Target, proteasome assembly chaperone 3 from Nitrososphaerota (possibly a single domain): MSSSDHRTIAVETENRKFDVKILKYENAFFISISEGPSRLGGMIISIGSGPSPSSSEIIPTRQDSLFLKLISQKMASEIRGLCIVSLSVQHELGAGPSKVLIEKITEAIRS

Starting antibody Fv, numbered sequentially along each chain: VH: QVQLVQSGAEVKKPGASVKVSCKASGYTFTRYDMHWVRQAPGQGLEWMGEIRTNYGTTNYNEKFKSRVTMTRDTSTSTVYMELSSLRSEDTAVYYCARGFGLGALALWGQGTTVTVSS VL: DIQMTQSPSSLSASVGDRVTITCRASQGDYLWSAWYQQKPGKAPKLLIYSGSFLQTGVPSRFSGSGSGTDFTFTISSLQPEDIATYYCQQSISLPYTFGQGTKLEIK

Here is the predicted structure of the unmutated complex.
């Protein structure tokens, strides 16, 4: 079911449940985060192989764009590669769920 | 135009309650948290709590938990903060602020001055 | 509660000077910080979020940096319109807390 190239984790915090899917590539991660239906949402790509990370919006969103930028740049820099993150949620994350998601995704990527 | 407009100044006696309103416009009200922050005269900023506008669930600063109630009306895109058992040290400007992400607060109301005096 | 110790409490500097304000959180992570400017009679204005990101419309002379529990805010070349009180804020855990503020004056 799960493998080194594919992981699914569930994150529960503040009475909200998020499904996280992680696809690993030699030079990249594709991470999708959804609450409720399994959908793609706002989406950003970051590149961490230069002196500072850079980002481009694939699907622009006004909601949680800062979270998308932060996590995609963080993961891209950590692997010195590419990171694509999609977020589909019914309400903005807020600081608490954002922090828990970043922690759990970072743990998953490092394992 | 994205903005938060608060109700007007209030003068109250000790022991009374005050209810401040904050009306949102120009964005989808139920997709963002609303926060309340107060500032006593000549002093710093103090976070009072937040409300998840679509669910109506709240997180309060423990300092105010026994006296504060935050509610919202999704049909009017309005959040309310009620503070009971007022004391003179509750004299302050009360701000509503919309969550911006990662706990930062980018959109602020104009503030509501509440004065508690006998 | 996370304590935010901001220093200095007041600062007087000349136009063109480099100004540095610091905050130390009793615990936590610099990435969960923000900086605000407040002018008398006005609501706070967000300048820096997530440690170092500039809010839209904020001049590039403002910057944020840090590591661990140490947060630093810098104005590279002070302008007359920068007269204000500055606050740091943590969002590491509830309740969110602010530094005591730094009143910046032009001499």
């Amino acid at each position: 079911m799960s493998s080194s190239d594919h992981r699914t984790i569930a994150v529960e915090t503040e009475n909200r449940k998020f499904d996280v899917k992680i696809l690993k590539y030699e030079n990249a991660f594709f991470i999708s985060i959804s609450e409720g239906p399994s959908r793609l949402g706002g989406m950003i790509i970051s590149i961490g192989s230069g002196p500072s990370p850079s980002s481009s919006e694939i699907i622009p969103t006004r909601q949680d764009s800062l979270f998308l930028k932060l996590i995609s740049q963080k993961m891209a820099s950590e692997i010195r590669g590419l990171c694509i993150v999609s977020l589909s949620v019914q309400h903005e994350l807020g600081a608490g769920p954002s922090k828990v998601l970043i922690e759990k995704i970072t743990e998953a990527i490092r394992s | 135009q994205v903005q938060l407009v608060q109700s007007g100044a209030e003068v109250k006696k000790p022991g009374a309650s005050v209810k401040v309103s904050c009306k949102a416009s120009g964005y989808t009200f139920t997709r963002y948290d609303m926060h309340w922050v107060r500032q006593a005269p000549g002093q710093g900023l103090e976070w009072m709590g937040e409300i998840r506008t679509n669910y109506g669930t709240t997180n309060y600063n423990e300092k105010f938990k026994s006296r504060v109630t935050m509610t919202r009306d999704t049909s009017t895109s309005t959040v309310y903060m009620e503070l009971s058992s007022l004391r003179s040290e509750d004299t302050a400007v009360y701000y509503c602020a919309r969550g911006f992400g990662l706990g930062a607060l980018a959109l602020w109301g104009q503030g509501t001055t509440v004065t508690v005096s006998s | 509660d996370i304590q935010m110790t901001q220093s200095p409490s007041s600062l007087s500097a000349s136009v063109g000077d480099r100004v540095t304000i610091t905050c130390r959180a009793s615990q936590g992570d610099y990435l969960w910080s923000a900086w605000y400017q407040q002018k008398p009679g006005k609501a706070p204005k967000l300048l820096i979020y997530s440690g170092s990101f500039l809010q839209t419309g904020v001049p590039s002379r403002f910057s944020g940096s840090g590591s661990g529990t140490d947060f630093t805010f810098t104005i590279s070349s002070l302008q007359p319109e920068d007269i204000a009180t500055y606050y740091c804020q943590q969002s590491i855990s509830l309740p969110y807390t602010f530094g005591q503020g730094t009143k910046l004056e032009i001499k």

All structures and binding changes described here are computed predictions, not laboratory measurements.

## Mutant 1

Heavy Phe100 rests against target Leu66, while light Trp32 covers target Ala95, Ser98, Lys99 and Ile102. What do the aromatic exchanges heavy Phe100Tyr and light Trp32Phe do?

Result: Predicted affinity is about the same, and the starting design remains the template. Heavy Tyr100 only brushes target Arg62 and Glu92, and light Phe32 keeps just Lys99. The lost packing apparently matters little.

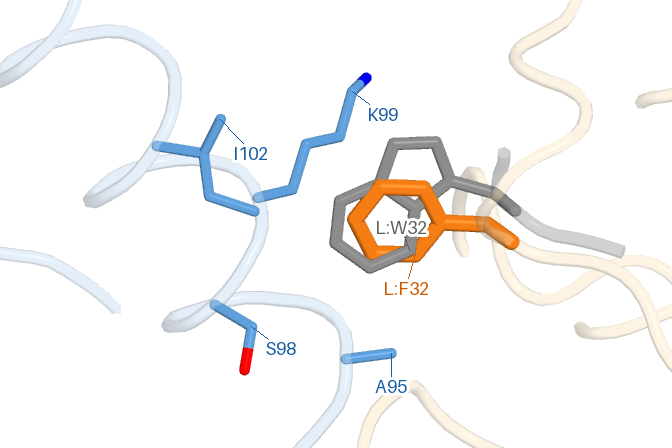
Light Trp32Phe, with the old side chain gray, the new one orange, and target Ala95, Ser98, Lys99 and Ile102 blue. In every panel, a dashed line is a polar contact in that particular model; the text follows the consensus of the predictions, so the two can differ.

## Mutant 2

In CDR-H3, heavy Gly99 grazes target Glu92 and heavy Gly103 grazes target Ala95. How does the loop respond to Gly99Lys and Gly103Ser?

Result: The mutant ranks far worse, and no reliable complex is predicted. Although lysine could complement Glu92, the loop may need glycine's small size or backbone freedom at one or both positions.

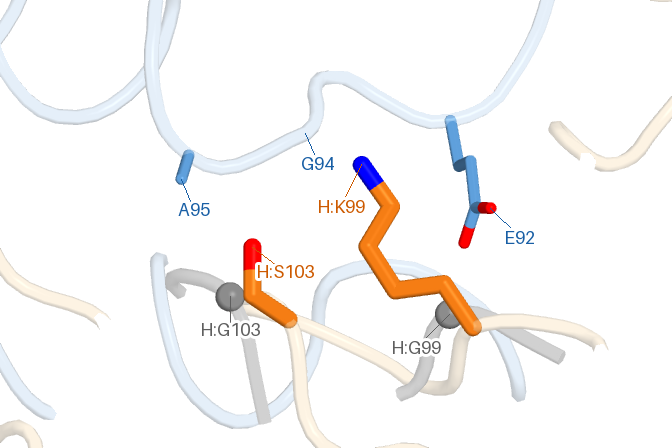
Heavy Gly99Lys and Gly103Ser near target Glu92, Gly94 and Ala95.

## Mutant 3

Heavy Asn54, in CDR-H2, lies against target His91 and hydrogen-bonds to it. Light Phe53, in CDR-L2, touches target Lys69. What follows from heavy Asn54Tyr and light Phe53Tyr?

Result: The pair is predicted to strengthen binding, and this mutant becomes the template. Heavy Tyr54 trades the hydrogen bond for packing against target Gln90 and His91, and heavy Asp33 and Arg52 also settle against His91. Light Tyr53 reaches target Leu66 as well as Lys69. Broader coverage at either site may explain the gain, even though heavy Glu50 now approaches the like-charged target Glu14.

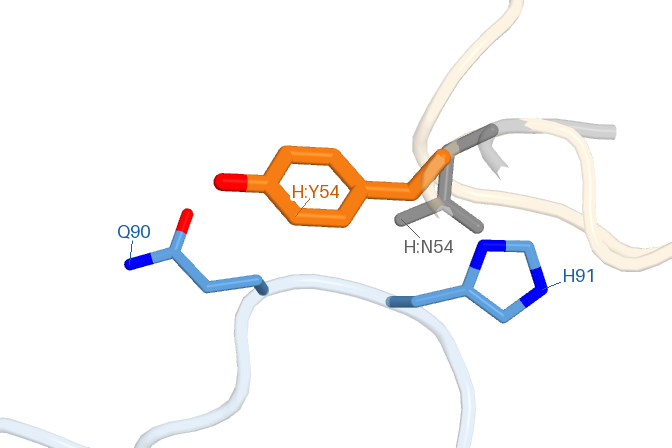
Heavy Asn54Tyr beside target Gln90 and His91.

## Mutant 4

In the new template, heavy Tyr55 of CDR-H2 leans on target Arg16 and His91 and hydrogen-bonds to Glu35, while heavy Phe100 only skims target Glu92. Where do heavy Tyr55Lys and Phe100Gly take the design?

Result: Predicted affinity decreases. Lys55 finds no lasting partner, Gly100 just reaches target Leu66, and heavy Asp33 loses its packing and a hydrogen bond with His91. New contacts with target Gln63, Leu70 and Lys99 do not compensate. Replacing a ring with a positive charge near Arg16 is a plausible cause.

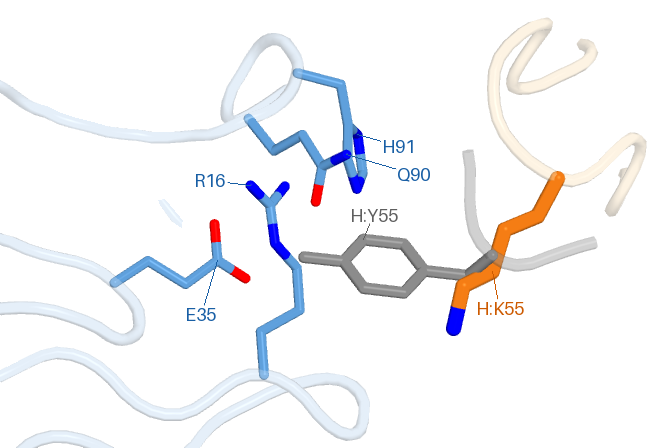
Heavy Tyr55Lys with target Arg16, Glu35, Gln90 and His91.

## Mutant 5

Heavy Gly103 makes faint contact with target Ala95, and light Ile92, in CDR-L3, hydrogen-bonds through its backbone to target Lys99. What is the effect of heavy Gly103Arg with light Ile92Val?

Result: This is a much poorer predicted binder, with no dependable placement on the target. Valine could in principle make the same backbone bond, so suspicion falls on the bulky arginine.

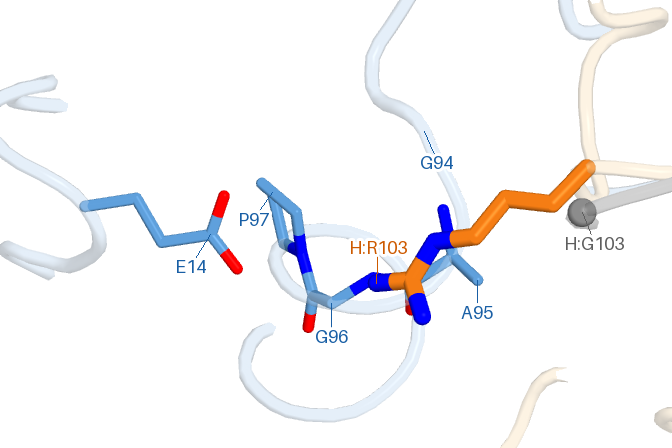
Heavy Gly103Arg, overlaid on the template's pose, with target Glu14 and Gly94 to Pro97.

## Mutant 6

The backbone of heavy Thr30, in CDR-H1, hydrogen-bonds to target His91, and heavy Gly99 sits at the edge of target Glu92. How do Thr30Ser and Gly99Val fare?

Result: They are predicted to be severely damaging, leaving the binding mode uncertain. Serine is a mild replacement for threonine, so the likelier problem is a side chain at position 99, as in mutant 2.

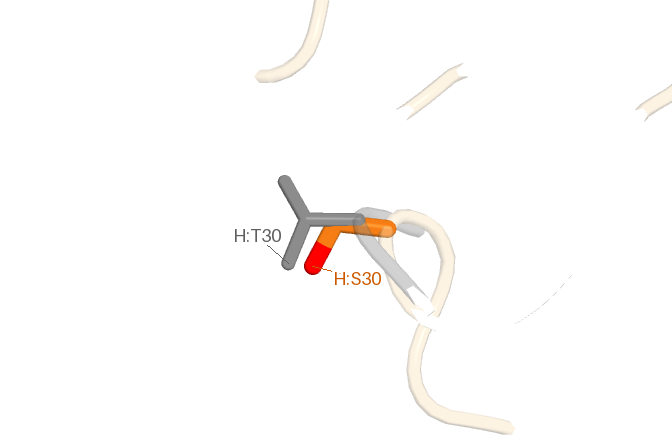
Heavy Thr30Ser, with no target residue near enough to be drawn.

## Mutant 7

Heavy Arg31, in CDR-H1, lies along target Gln63 and hydrogen-bonds to it and to the Val89 backbone. It also shares a backbone-to-backbone bond with target Glu92. Light Tyr53 contacts target Leu66 and Lys69. What happens with heavy Arg31Asn and light Tyr53Leu?

Result: Predicted affinity decreases sharply, and the complex cannot be modelled with confidence. Asparagine has less reach and leucine lacks a flat ring, but there are no trustworthy contacts to show which difference, if either, matters.

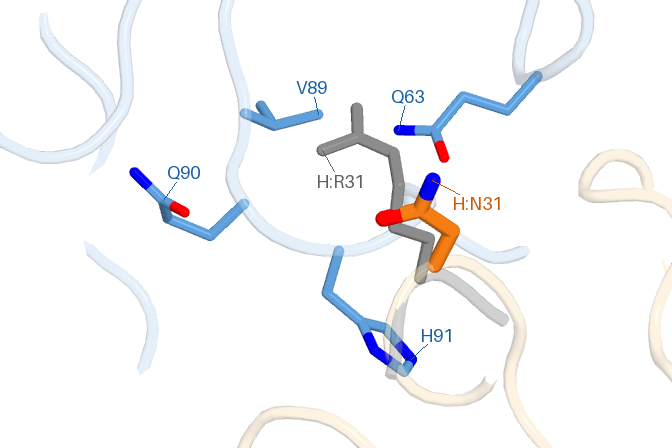
Heavy Arg31Asn, overlaid on the template's pose, with target Gln63, Val89, Gln90 and His91.

## Mutant 8

Heavy Arg52, in CDR-H2, forms a salt bridge with target Glu14 and touches His91, while sitting near the positive Arg16. Heavy Leu102, in CDR-H3, meets target Leu66 and Phe67. How do Arg52Asn and Leu102Phe compare with the template?

Result: The mutant ranks better and becomes the template. Asn52 touches and hydrogen-bonds to His91, and Phe102 nestles against target Phe67, Leu70 and Ser98. Heavy Tyr54 adds a hydrogen bond to target Gln90, heavy Tyr55 shifts its packing from His91 to target Glu35, and light Leu31 reaches Leu70, though heavy Asp33 stops pressing against target Glu92.

The ring probably suits this largely hydrophobic helical patch, and neutral asparagine may ease repulsion from Arg16. Either mutation could carry the gain.

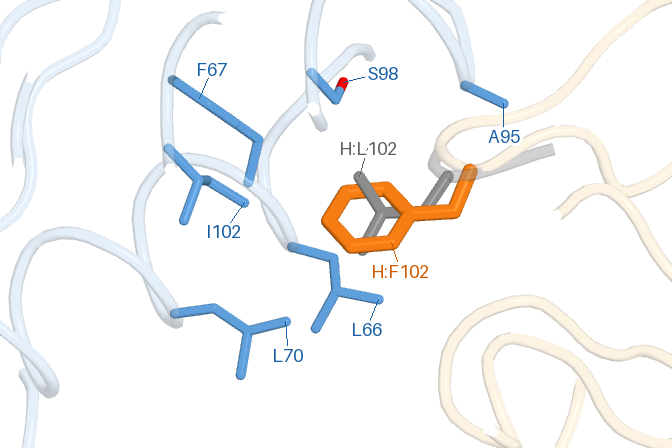
Heavy Leu102Phe among target Leu66, Phe67, Leu70, Ala95, Ser98 and Ile102.

## Mutant 9

Heavy Gly101, in CDR-H3, lightly contacts target Glu92, Gly94 and Ala95, and heavy Gly103 also brushes Ala95. What comes of Gly101Arg and Gly103Met?

Result: They are predicted to weaken binding greatly, and no credible bound arrangement emerges. Long side chains may crowd the target or bend the loop that presents heavy Phe102.

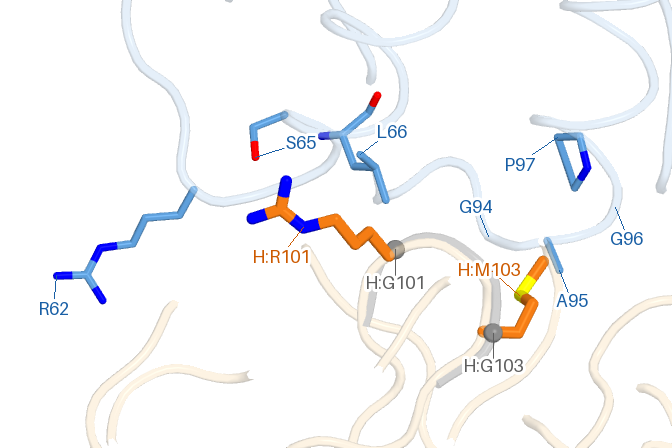
Heavy Gly101Arg and Gly103Met, overlaid on the template's pose, with target Arg62, Ser65, Leu66 and Gly94 to Pro97.

## Mutant 10

Heavy Tyr54 covers target Gln90 and His91 and hydrogen-bonds to Gln90, whereas heavy Phe100 hardly reaches target Glu92. What do the branched aliphatic replacements Tyr54Val and Phe100Ile do?

Result: The mutant ranks far worse. Val54 retains only His91, and Ile100 has no stable contact. Heavy Tyr55 no longer rests on target Glu35, and heavy Phe102 exchanges target Ser98 for Ile102. Losing Gln90 is a likely cost, though isoleucine may also disturb CDR-H3.

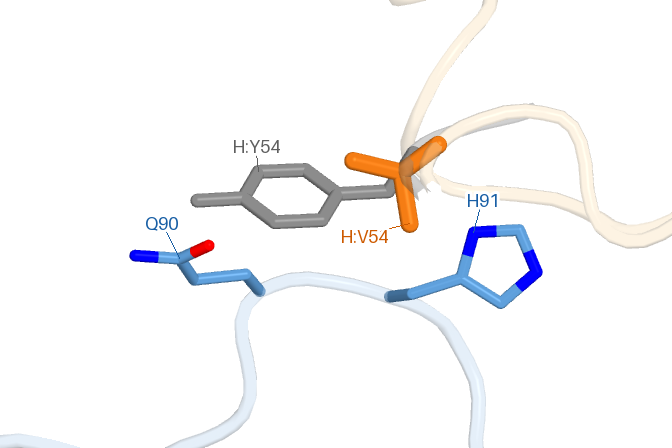
Heavy Tyr54Val beside target Gln90 and His91.

## Mutant 11

Heavy Arg31 still bonds to target Gln63, Val89 and Glu92, and light Trp32, in CDR-L1, spans target Ala95, Ser98 and Lys99. How does heavy Arg31Leu with light Trp32Gln rank?

Result: It is a far poorer predicted binder whose position on the target is unresolved. Leucine may be ill suited to polar surroundings, or glutamine may be an inadequate substitute for a ring against the target helix.

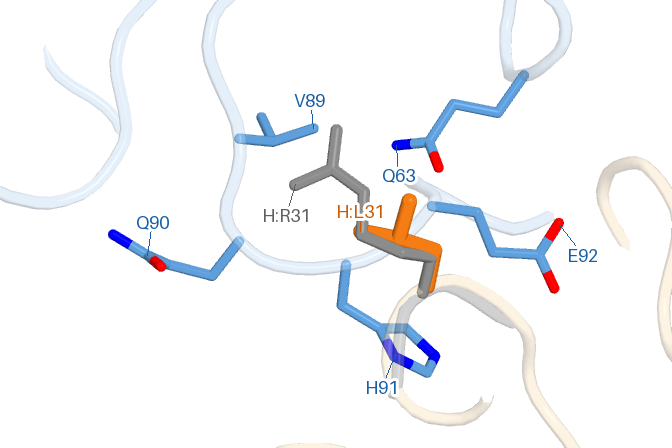
Heavy Arg31Leu, overlaid on the template's pose, with target Gln63 and Val89 to Glu92.

## Mutant 12

Heavy Asn52 touches and hydrogen-bonds to target His91, while light Trp32 lies over target Ala95, Ser98 and Lys99. What changes with heavy Asn52Asp and light Trp32Phe?

Result: Predicted affinity decreases steeply. Asp52 keeps its His91 contacts and Phe32 keeps Ala95 and Lys99, but heavy Thr30 and Asp33 lose their backbone bonds to His91, and Asp33 loses its packing there too. Since Trp32Phe appears tolerated in mutant 1, the added negative charge near heavy Asp33 and Glu50 is the likelier cause.

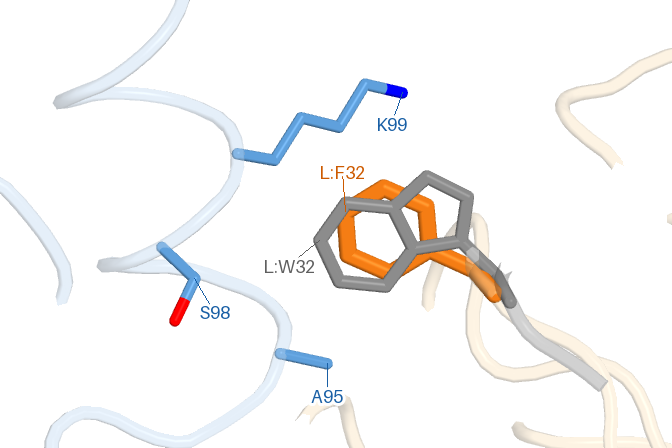
Light Trp32Phe with target Ala95, Ser98 and Lys99.

## Mutant 13

Light Trp32 contacts target Ala95, Ser98 and Lys99, and light Tyr96, in CDR-L3, grazes Ala95. What is predicted for Trp32Ile with Tyr96Lys?

Result: The combination is predicted to be highly damaging and yields no reliable complex. Removing both rings may take away support around Ala95, and the new lysine could be costly to bury.

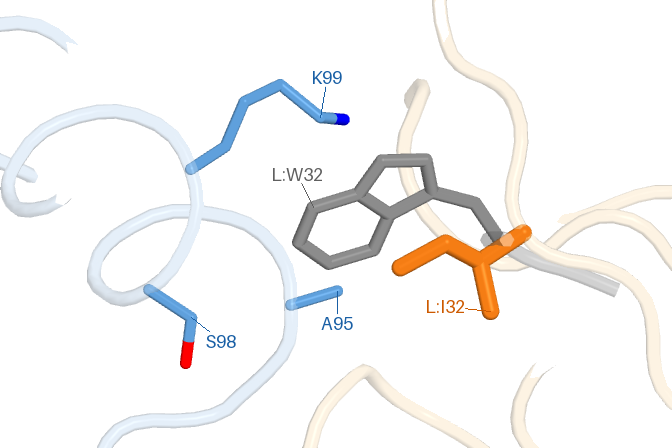
Light Trp32Ile, overlaid on the template's pose, with target Ala95, Ser98 and Lys99.

## Mutant 14

Heavy Arg31 engages target Gln63 and the backbone of Val89 and Glu92, and its neighbor heavy Tyr32 leans on Glu92. How does CDR-H1 respond to Arg31Pro and Tyr32Gly?

Result: The mutant ranks much worse, with no convincing docked structure. Proline constrains the backbone and glycine loosens it while removing a ring, so either could upset the loop's hydrogen bonds.

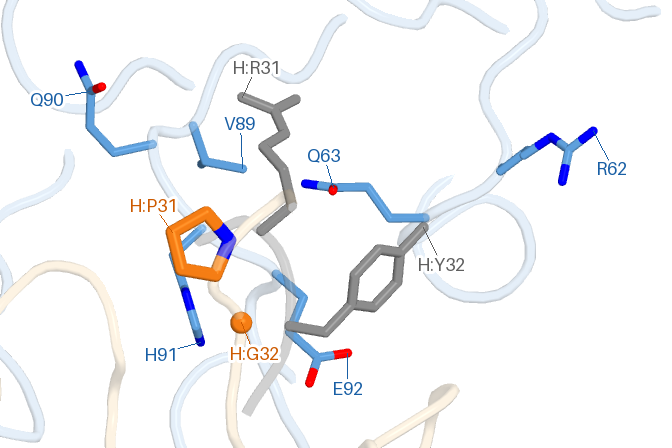
Heavy Arg31Pro and Tyr32Gly, overlaid on the template's pose, with target Arg62, Gln63 and Val89 to Glu92.

## Mutant 15

Heavy Ala106, in CDR-H3, has no persistent target contact, unlike heavy Arg31 with its bonds to Gln63, Val89 and Glu92. What do Arg31Ser and Ala106Pro do together?

Result: They are predicted to weaken binding severely, and the bound geometry is uncertain. Serine cannot reach as far as arginine, but proline could also reshape CDR-H3 without touching the target.

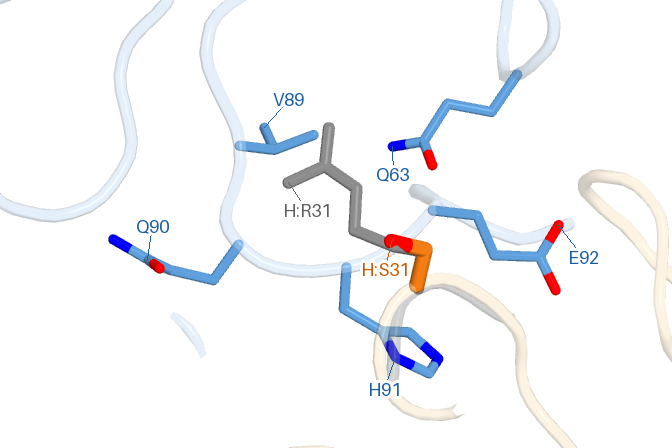
Heavy Arg31Ser, overlaid on the template's pose, with target Gln63 and Val89 to Glu92.

## Mutant 16

The template holds target Gln63, Val89 and Glu92 through heavy Arg31, and Ala95, Ser98 and Lys99 through light Trp32. What if heavy Arg31Ser is paired with light Trp32Phe?

Result: The pair is predicted to be tolerated, ranking about level with the template, which stays in place. Ser31 keeps only the backbone bond to Glu92, and Phe32 contacts Ala95 and Lys99. The arginine side chain therefore seems dispensable, which points to Ala106Pro as the main problem in mutant 15.

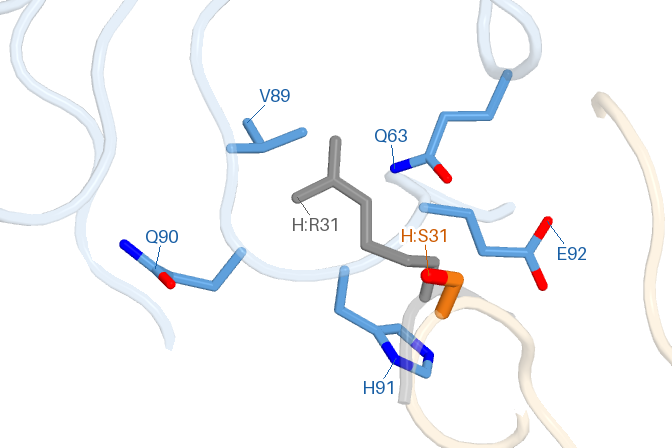
Heavy Arg31Ser with target Gln63 and Val89 to Glu92.

## Mutant 17

Heavy Asp33, in CDR-H1, bonds through its backbone to target His91 and Glu92. Its side chain touches and hydrogen-bonds to His91 and lies near the negative Glu92. Light Trp32 covers target Ala95, Ser98 and Lys99. How do heavy Asp33Ser and light Trp32Phe fare?

Result: Predicted affinity increases, and the mutant becomes the template. Ser33 preserves the backbone bonds and gives up the other His91 contacts for a hydrogen bond to Glu92. Phe32 retains Ala95 and Lys99. Because the other Trp32Phe mutants show no gain, the probable explanation is that serine turns a repulsion into a hydrogen bond, although it is not tested alone.

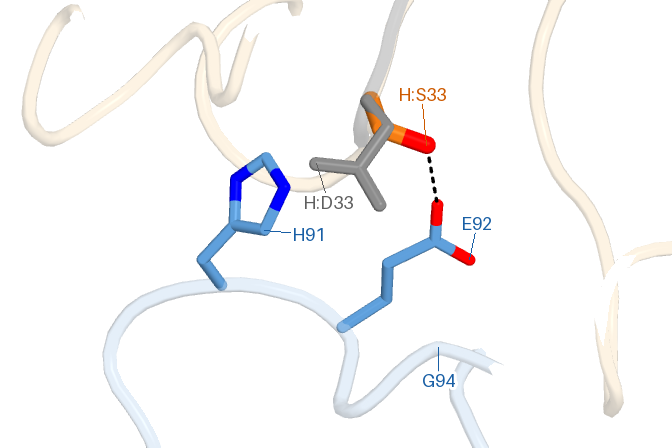
Heavy Asp33Ser with target His91, Glu92 and Gly94.

## What the predictions favor

Mutant 17 is the best design overall and ranks far better than the start, with a confidently predicted interface. It carries heavy Asp33Ser, Arg52Asn, Asn54Tyr and Leu102Phe, plus light Trp32Phe and Phe53Tyr.

Final sequence: VH: QVQLVQSGAEVKKPGASVKVSCKASGYTFTRYSMHWVRQAPGQGLEWMGEINTYYGTTNYNEKFKSRVTMTRDTSTSTVYMELSSLRSEDTAVYYCARGFGFGALALWGQGTTVTVSS VL: DIQMTQSPSSLSASVGDRVTITCRASQGDYLFSAWYQQKPGKAPKLLIYSGSYLQTGVPSRFSGSGSGTDFTFTISSLQPEDIATYYCQQSISLPYTFGQGTKLEIK

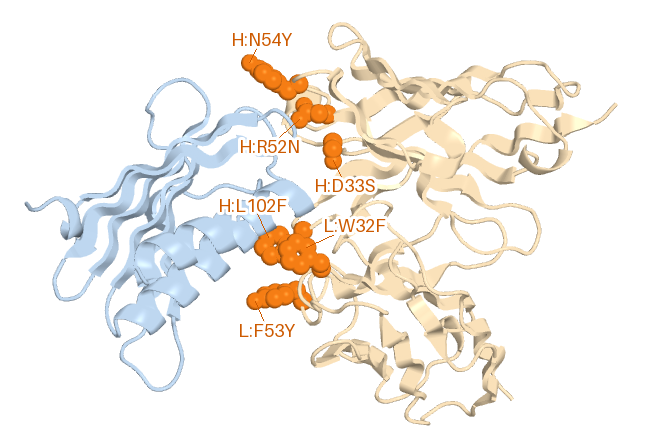
The whole final complex, with the target pale blue, the binder pale orange and the side chains that differ from the start as orange spheres.

The modelled interface centers on the target loop from Val89 to Glu92, which heavy residues 30 to 33 hold largely through backbone hydrogen bonds. Around it, the predictions favor small, neutral, polar side chains, serine at heavy 33 and asparagine at heavy 52, while heavy 31 accepts arginine or serine. Tyrosines suit heavy 54, against target Gln90 and His91, and heavy 55, against target Arg16 and Glu35.

On the target helices, the predictions favor rings and hydrophobic packing. Heavy Phe102 meets Phe67, Leu70 and Ser98, light Leu31 meets Leu70, and light Tyr49 and Tyr53 meet Leu66. Either phenylalanine or tryptophan serves at light 32, against Ala95 and Lys99.

Because the mutations come in pairs, individual blame remains an inference. Even so, the predictions argue against replacing the glycines at heavy 99, 101 and 103, putting proline at heavy 31 or 106, placing negative charge at heavy 33 or 52, and removing the rings at heavy 54, heavy 55 or light 32.